# Nanobody variants against a DUF3883 domain-containing protein

Target, a DUF3883 domain-containing protein: MIESKAIEFVAKYYQNLGYSVIDRQKDNVGYDLLVENSIEKLHIEVKGTSGPDRRFFLSRNERRKSEEIPEWRLALVSSALSKPRMKIYTASEMERAFSFDAKCWECTENNQDTSL

Starting nanobody, numbered sequentially along the chain: QVQLVESGGGLVQAGGSLRLSCAASGNIFKYYLVGWYRQTPGSQRELVATIQAVDGSYAGNTNYVDSVKGRFTISGDNAKNTVYLQMSSLKPEDTAVYYCNLKEVDLETMTAYEYWGQGTQVTVSS

This is the structural model for those sequences.
Amino acid sequence: MIESKAIEFVAKYYQNLGYSVIDRQKDNVGYDLLVENSIEKLHIEVKGTSGPDRRFFLSRNERRKSEEIPEWRLALVSSALSKPRMKIYTASEMERAFSFDAKCWECTENNQDTSL
Amino acid sequence: QVQLVESGGGLVQAGGSLRLSCAASGNIFKYYLVGWYRQTPGSQRELVATIQAVDGSYAGNTNYVDSVKGRFTISGDNAKNTVYLQMSSLKPEDTAVYYCNLKEVDLETMTAYEYWGQGTQVTVSS
Repeated sequence: MIESKAIEFVAKYYQNLGYSVIDRQKDNVGYDLLVENSIEKLHIEVKGTSGPDRRFFLSRNERRKSEEIPEWRLALVSSALSKPRMKIYTASEMERAFSFDAKCWECTENNQDTSL
Repeated sequence: QVQLVESGGGLVQAGGSLRLSCAASGNIFKYYLVGWYRQTPGSQRELVATIQAVDGSYAGNTNYVDSVKGRFTISGDNAKNTVYLQMSSLKPEDTAVYYCNLKEVDLETMTAYEYWGQGTQVTVSS
């Protein structure tokens, strides 16, 4: 609900700035929106909150994508259901602007597919 | 109502520098995109550089066409409602009329507005 509203909001915002916008949520590509004009192509990950606090969860895969793709951006929409405000971060801006608190570990057995 | 006034164009020798200014008058919102475009006679306007303001800040939101990367720098001065294009290592192929474009969005209504300046001539001699 909040995430889908935030995605619609960001899509319309970029459309209003003259970008073409393609929703990639169902394409399993690791970001929500493809946003482009004649000089840039952005891969937008969207996070939304109902309140004014800018706090979100970022999966390991989402963070890895931010490190791999220079054109990756975070669009964070706060107060998404009322009077929305938006901030947009590059990966490096995100790393500087937020404190990251790890919530889980992915655990993988070494030497998969051996003598088991 | 927003009006855009470009300045800073002129004649310069190849390898030289110019700084273009785009001053916005009137009330602008916190969410906008300023683009510098250029045009030669008989061609379409080409987007050269953009700077985006998000919640009143320009941080990390600039982009350039490949032909000017490393030579041109776009920047903003919020206190003066002015955006600059610093052009260095100028080449004759940079000769054009340069236009400032402002697109802005009112996030409460999702209403968009677009404004163009009248242009400033840049001529780079060999």

All structures and binding outcomes here were predicted by computation, and none was measured.

## E108D

Swapping E108 in the nanobody's CDR3 for aspartate made predicted affinity much lower. The glutamate had only grazed target K83, and the shorter acid grazed K83 and R85. Such marginal contacts did not explain the loss, and the starting design remained the template for further swaps.

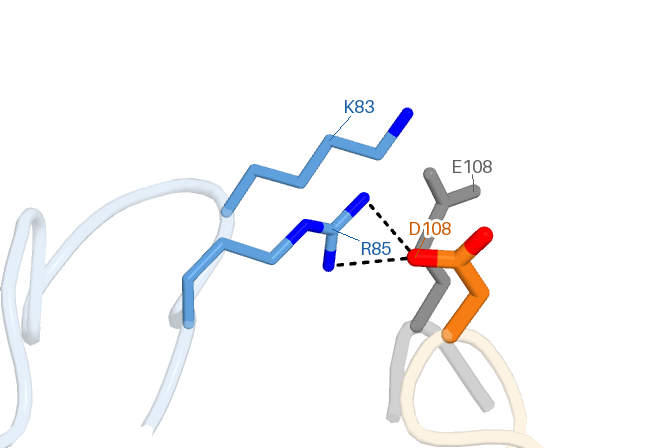
E108D near target K83 and R85, with the old side chain in gray, the new one in orange and target residues in blue. In every panel, a dashed line is a polar contact in that particular model; the text counts only contacts that most of the models share.

## D55I

With D55I in CDR2, predicted binding was far weaker. Isoleucine lay against target I88 and Y89 but gave up the aspartate's salt bridge to target R85, which was probably worth more.

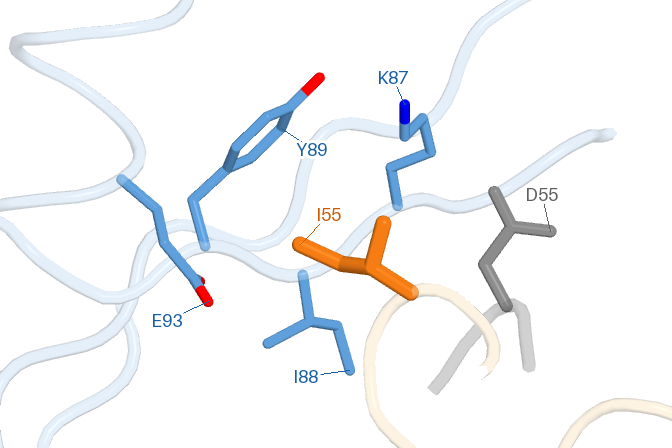
D55I with target K87, I88, Y89 and E93, the old binder overlaid on the new pose.

## Y31R

Y31R in CDR1 had a strongly negative predicted effect. The tyrosine had packed against target Y13 and M86 and hydrogen-bonded to the M86 backbone. The arginine variant could not be placed reliably, so its contacts were unknown.

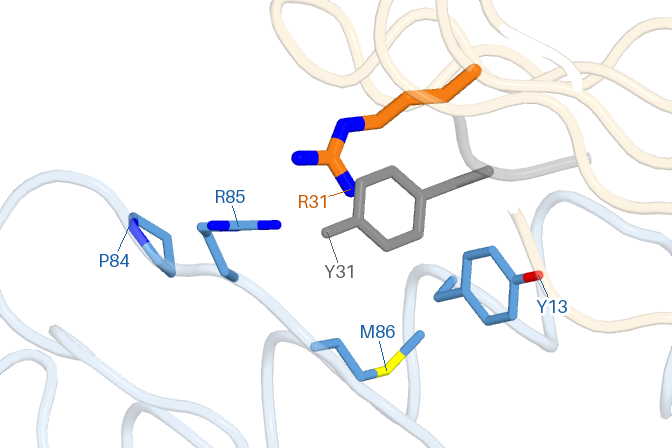
Y31R with target Y13, P84, R85 and M86.

## A53N and A59Y

Together, the CDR2 swaps A53N and A59Y gave higher predicted affinity. Position 53 stayed at the fringe of target Y13. At 59, an alanine that scarcely reached target E93 became a ring resting on I88, and binder N61 gained a hydrogen bond to target R73. The added packing was a plausible cause, though this variant did not separate the swaps. Both entered the template.

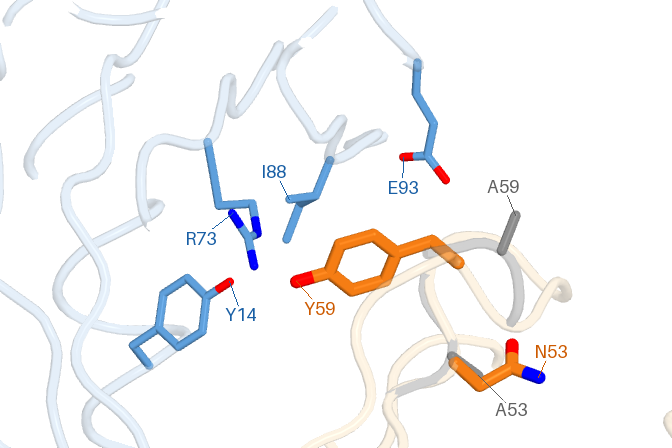
A59Y and A53N with target Y14, R73, I88 and E93.

## L107I

Predicted binding was stronger with L107I in CDR3, and the swap was kept. Both isomers packed against target F9 and Y13, while binder Y59 now also reached target Y89 and T90. Isoleucine's branching may have suited the aromatic patch better, but the local contacts showed no difference.

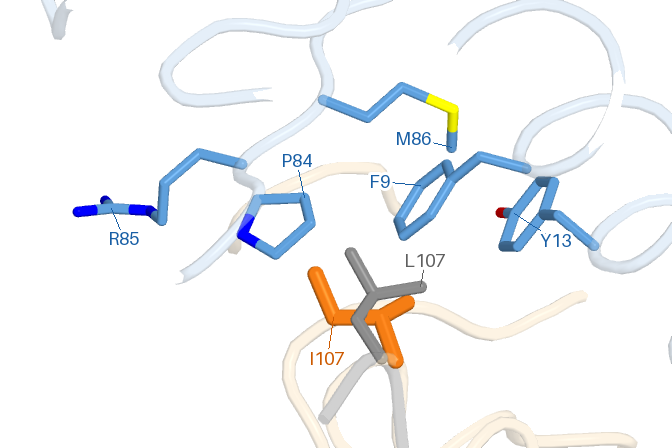
L107I with target F9, Y13, P84, R85 and M86.

## M110Q

M110Q in CDR3 left predicted affinity essentially unchanged. Glutamine kept the packing on target K12 and the backbone hydrogen bond to N16. It traded methionine's packing on F9 and Y13 for hydrogen bonds to the F9 backbone and to N16, apparently an even exchange. The template retained methionine.

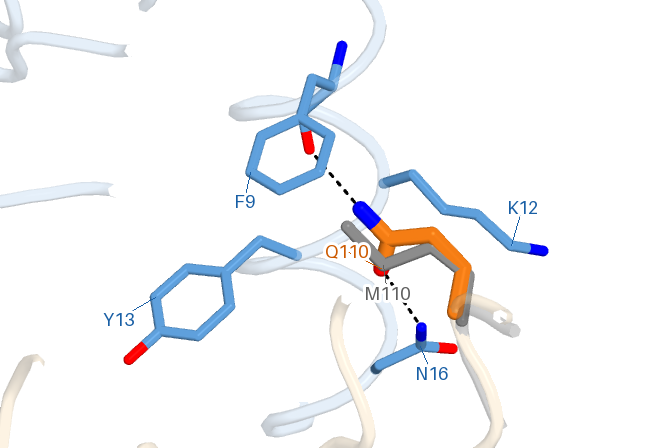
M110Q with target F9, K12, Y13 and N16.

## Y32R and N53Q

Combining Y32R in CDR1 with N53Q in CDR2 made predicted binding much weaker. Both positions only brushed target Y13, before and after. Elsewhere, binder Q52 and V54 gained packing, while T50 lost target I39 and Y59 lost T90 and E93. The effect may have been indirect, and could not be assigned to either swap.

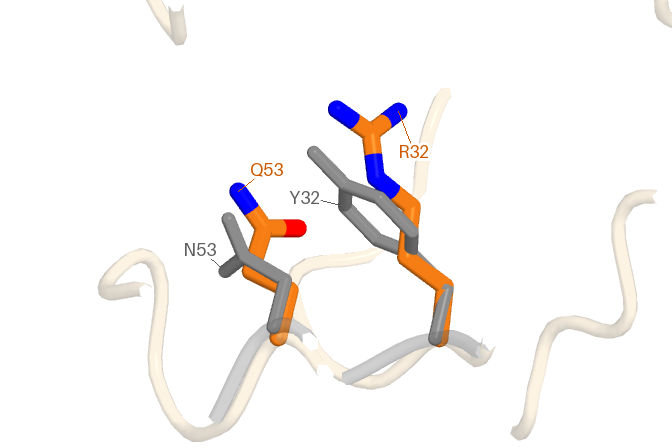
Y32R and N53Q, with no target residue close enough to be drawn.

## T50V

The predicted effect of T50V in CDR2 was positive. Valine lay against target I39 as threonine had, with a methyl replacing the hydroxyl, which probably suited that nonpolar neighbor. The gain came even though binder D55 lost a salt bridge to target R54 and binder N63 left I39. V50 joined the template.

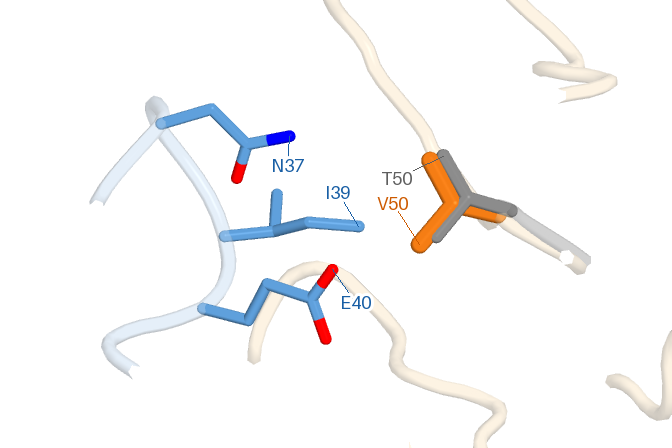
T50V with target N37, I39 and E40.

## N53M and E108Y

N53M in CDR2 with E108Y in CDR3 lowered predicted affinity. Position 53 remained peripheral. In this template E108 formed a salt bridge with target K83, whereas tyrosine only packed on K83 and P84. Binder Y59 also lost target I88, Y89 and T90. Either loss could have contributed, and neither swap was kept.

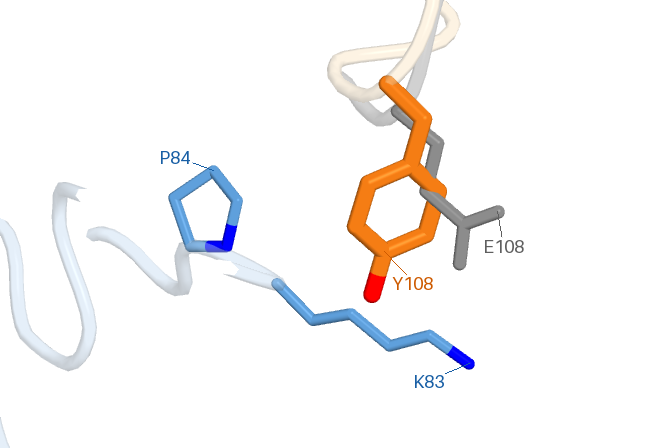
E108Y with target K83 and P84.

## V50Y

Predicted binding became far weaker with V50Y. The tyrosine packed on target I39 and E40 and hydrogen-bonded to Y19 and E40. However, binder N61 lost its own bond to E40, and Y59 lost target T90. The ring was probably too bulky for a site that accommodated threonine and valine.

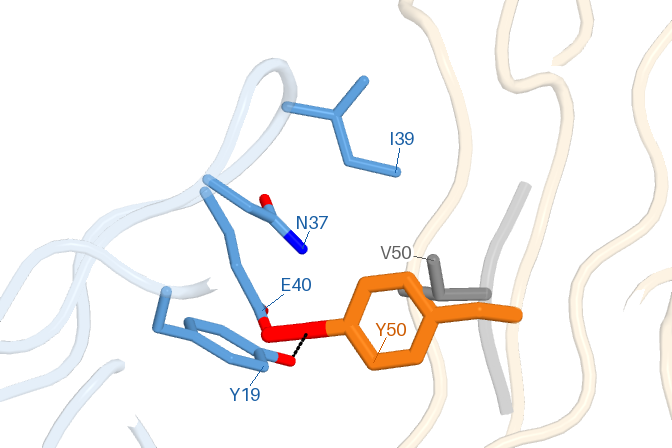
V50Y with target Y19, N37, I39 and E40.

## V54Y

V54Y in CDR2 gave much lower predicted affinity. Valine had rested on target K87 and I88, but tyrosine held only I88. Binder Q52 lost its hydrogen bond to target Y13, and Y59 came off I88 and Y89, suggesting that the larger residue disturbed the loop.

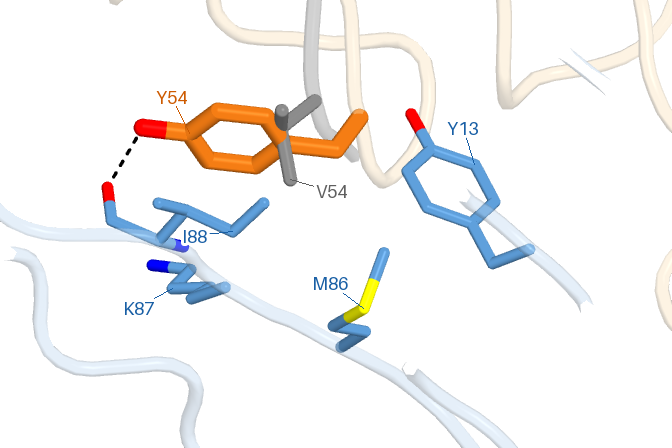
V54Y with target Y13, M86, K87 and I88.

## D55L

For D55L, the predicted effect was strongly negative. Leucine met target Y89 and E93 in place of the R85 salt bridge, and the pose shifted. Binder Y31 lost its hold on target Y13 and M86, while Y32 engaged Y14 and L17. Taken with D55I, this suggested that hydrophobic contact could not replace the charge pair.

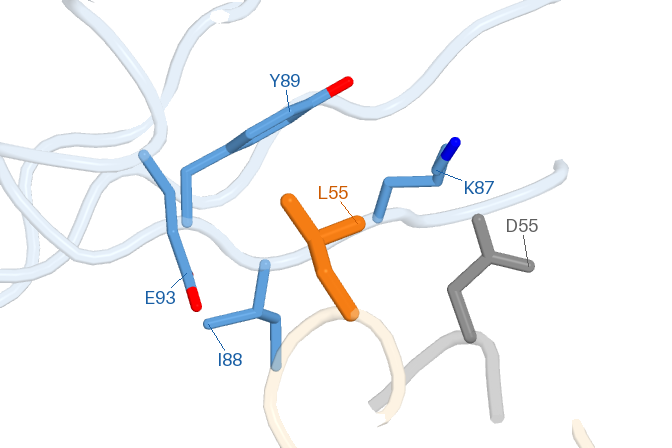
D55L with target K87, I88, Y89 and E93, the old binder overlaid on the new pose.

## M110P and A112L

The CDR3 pair M110P and A112L weakened predicted binding greatly. Proline kept target K12 but lost F9, Y13 and the backbone hydrogen bond to N16. Leucine at 112 packed on N16, as alanine had. Proline lacks an amide hydrogen and constrains a loop, making it a likely cause, although it was not tried alone.

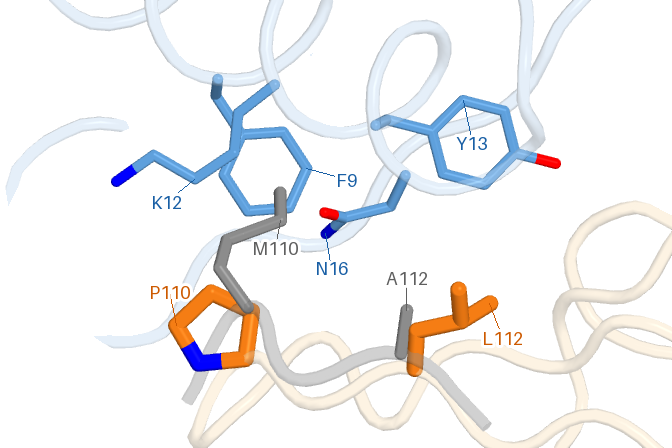
M110P and A112L with target F9, K12, Y13 and N16.

## L33G

Predicted affinity was far lower after L33G in CDR1. Leucine had covered target L17 and Y19, whereas glycine hardly reached L17. Binder Q52 gained contact with L17, but removing the side chain probably left this hydrophobic patch poorly filled.

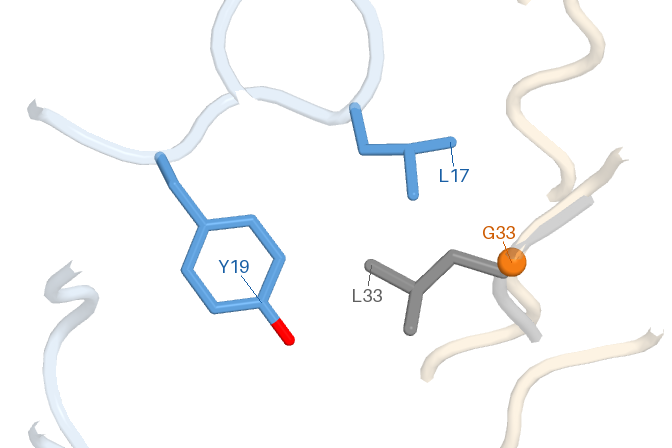
L33G with target L17 and Y19.

## Y31I and Y59S

Y31I in CDR1 and Y59S in CDR2 together had a large negative predicted effect. Isoleucine only skimmed target Y13 and M86 and could not supply the tyrosine's hydrogen bond. Serine gave up the packing on target I88, Y89, T90 and E93, and binder D55 lost its bridge to target R85. Each swap removed a well-seated ring, so their shares of the loss were unclear.

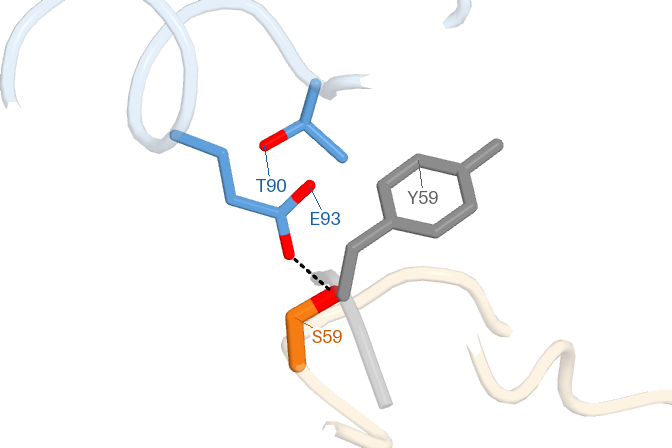
Y59S with target T90 and E93, the old binder overlaid on the new pose.

## Y59K

With Y59K alone, predicted binding was weaker. Lysine made only glancing contact with target E93, despite their opposite charges, and the packing along I88 to T90 disappeared. Binder N61 also lost its hydrogen bonds to target E40 and R73. This surface appeared to favor a broad ring over a flexible cation.

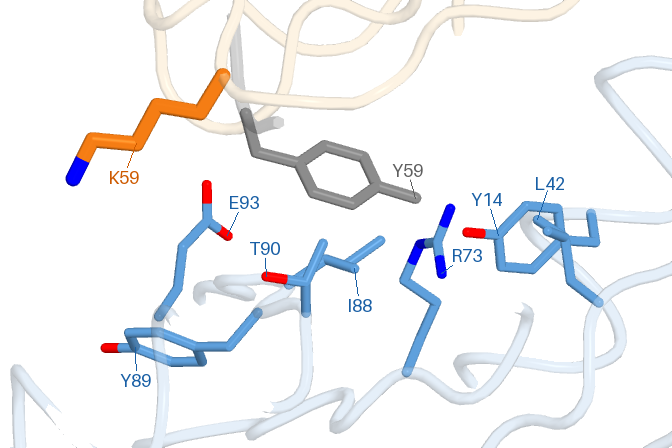
Y59K with target Y14, L42, R73, I88, Y89, T90 and E93.

## I107Y

I107Y in CDR3 resulted in much lower predicted affinity. Tyrosine kept target F9 but exchanged Y13 for P84, and binder Y59 lost target I88, Y89 and T90. The ring may have been too large for the space that leucine and isoleucine had occupied.

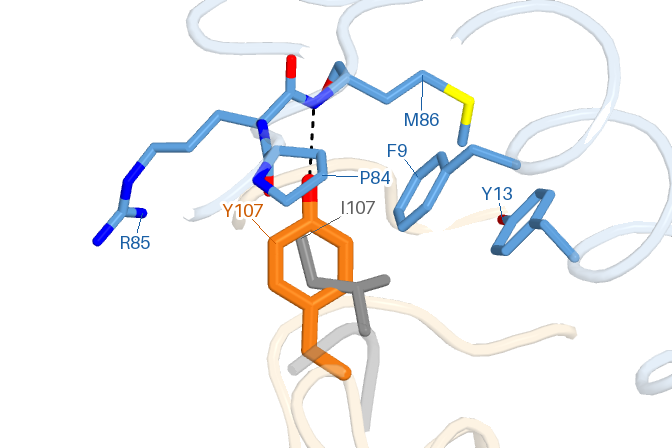
I107Y with target F9, Y13, P84, R85 and M86.

## Final design and the target's preferences

The best design carried T50V, A53N, A59Y and L107I. Its predicted binding was much stronger than that of the starting nanobody, and its interface was modelled with confidence.

Final sequence: QVQLVESGGGLVQAGGSLRLSCAASGNIFKYYLVGWYRQTPGSQRELVAVIQNVDGSYYGNTNYVDSVKGRFTISGDNAKNTVYLQMSSLKPEDTAVYYCNLKEVDIETMTAYEYWGQGTQVTVSS

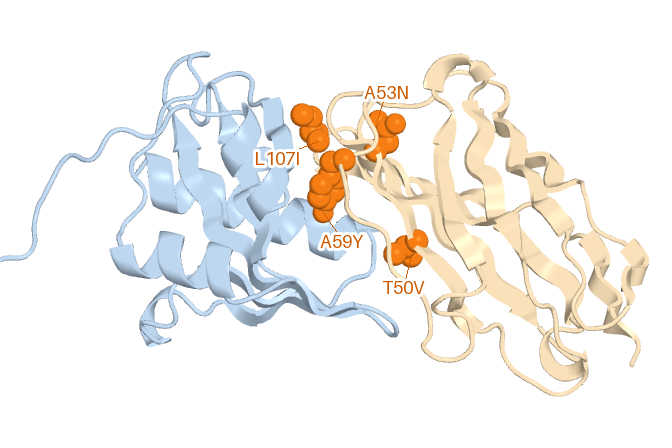
The final complex, with the target in pale blue, the binder in pale orange and side chains that differ from the start as orange spheres.

The predictions favored close nonpolar packing along the target helix bearing F9, Y13 and L17. Binder I107 and V105 supplied compact aliphatic side chains there, L33 covered target L17 and Y19, and Y31 bridged target Y13 and M86 with its ring and a hydrogen bond. Position 110 accepted methionine or glutamine, both of which kept the backbone bond to target N16.

In CDR2, the predictions favored valine at 50 against target I39, valine at 54 against K87 and I88, and tyrosine at 59 across I88, Y89, T90 and E93. They also favored keeping the acids D55 and E108, which paired with target R85 and K83. Binder Q52 and N61 added hydrogen bonds, but were never varied.

The predictions argued against tyrosine at 50, 54 or 107, aliphatic residues at 55, a shorter acid at 108, glycine at 33, arginine at 31 and lysine at 59. Proline at 110 was suspect, though seen only in a pair. New contacts at a swapped position did not ensure higher predicted affinity, and several such variants lost established contacts elsewhere, often those of binder Y59.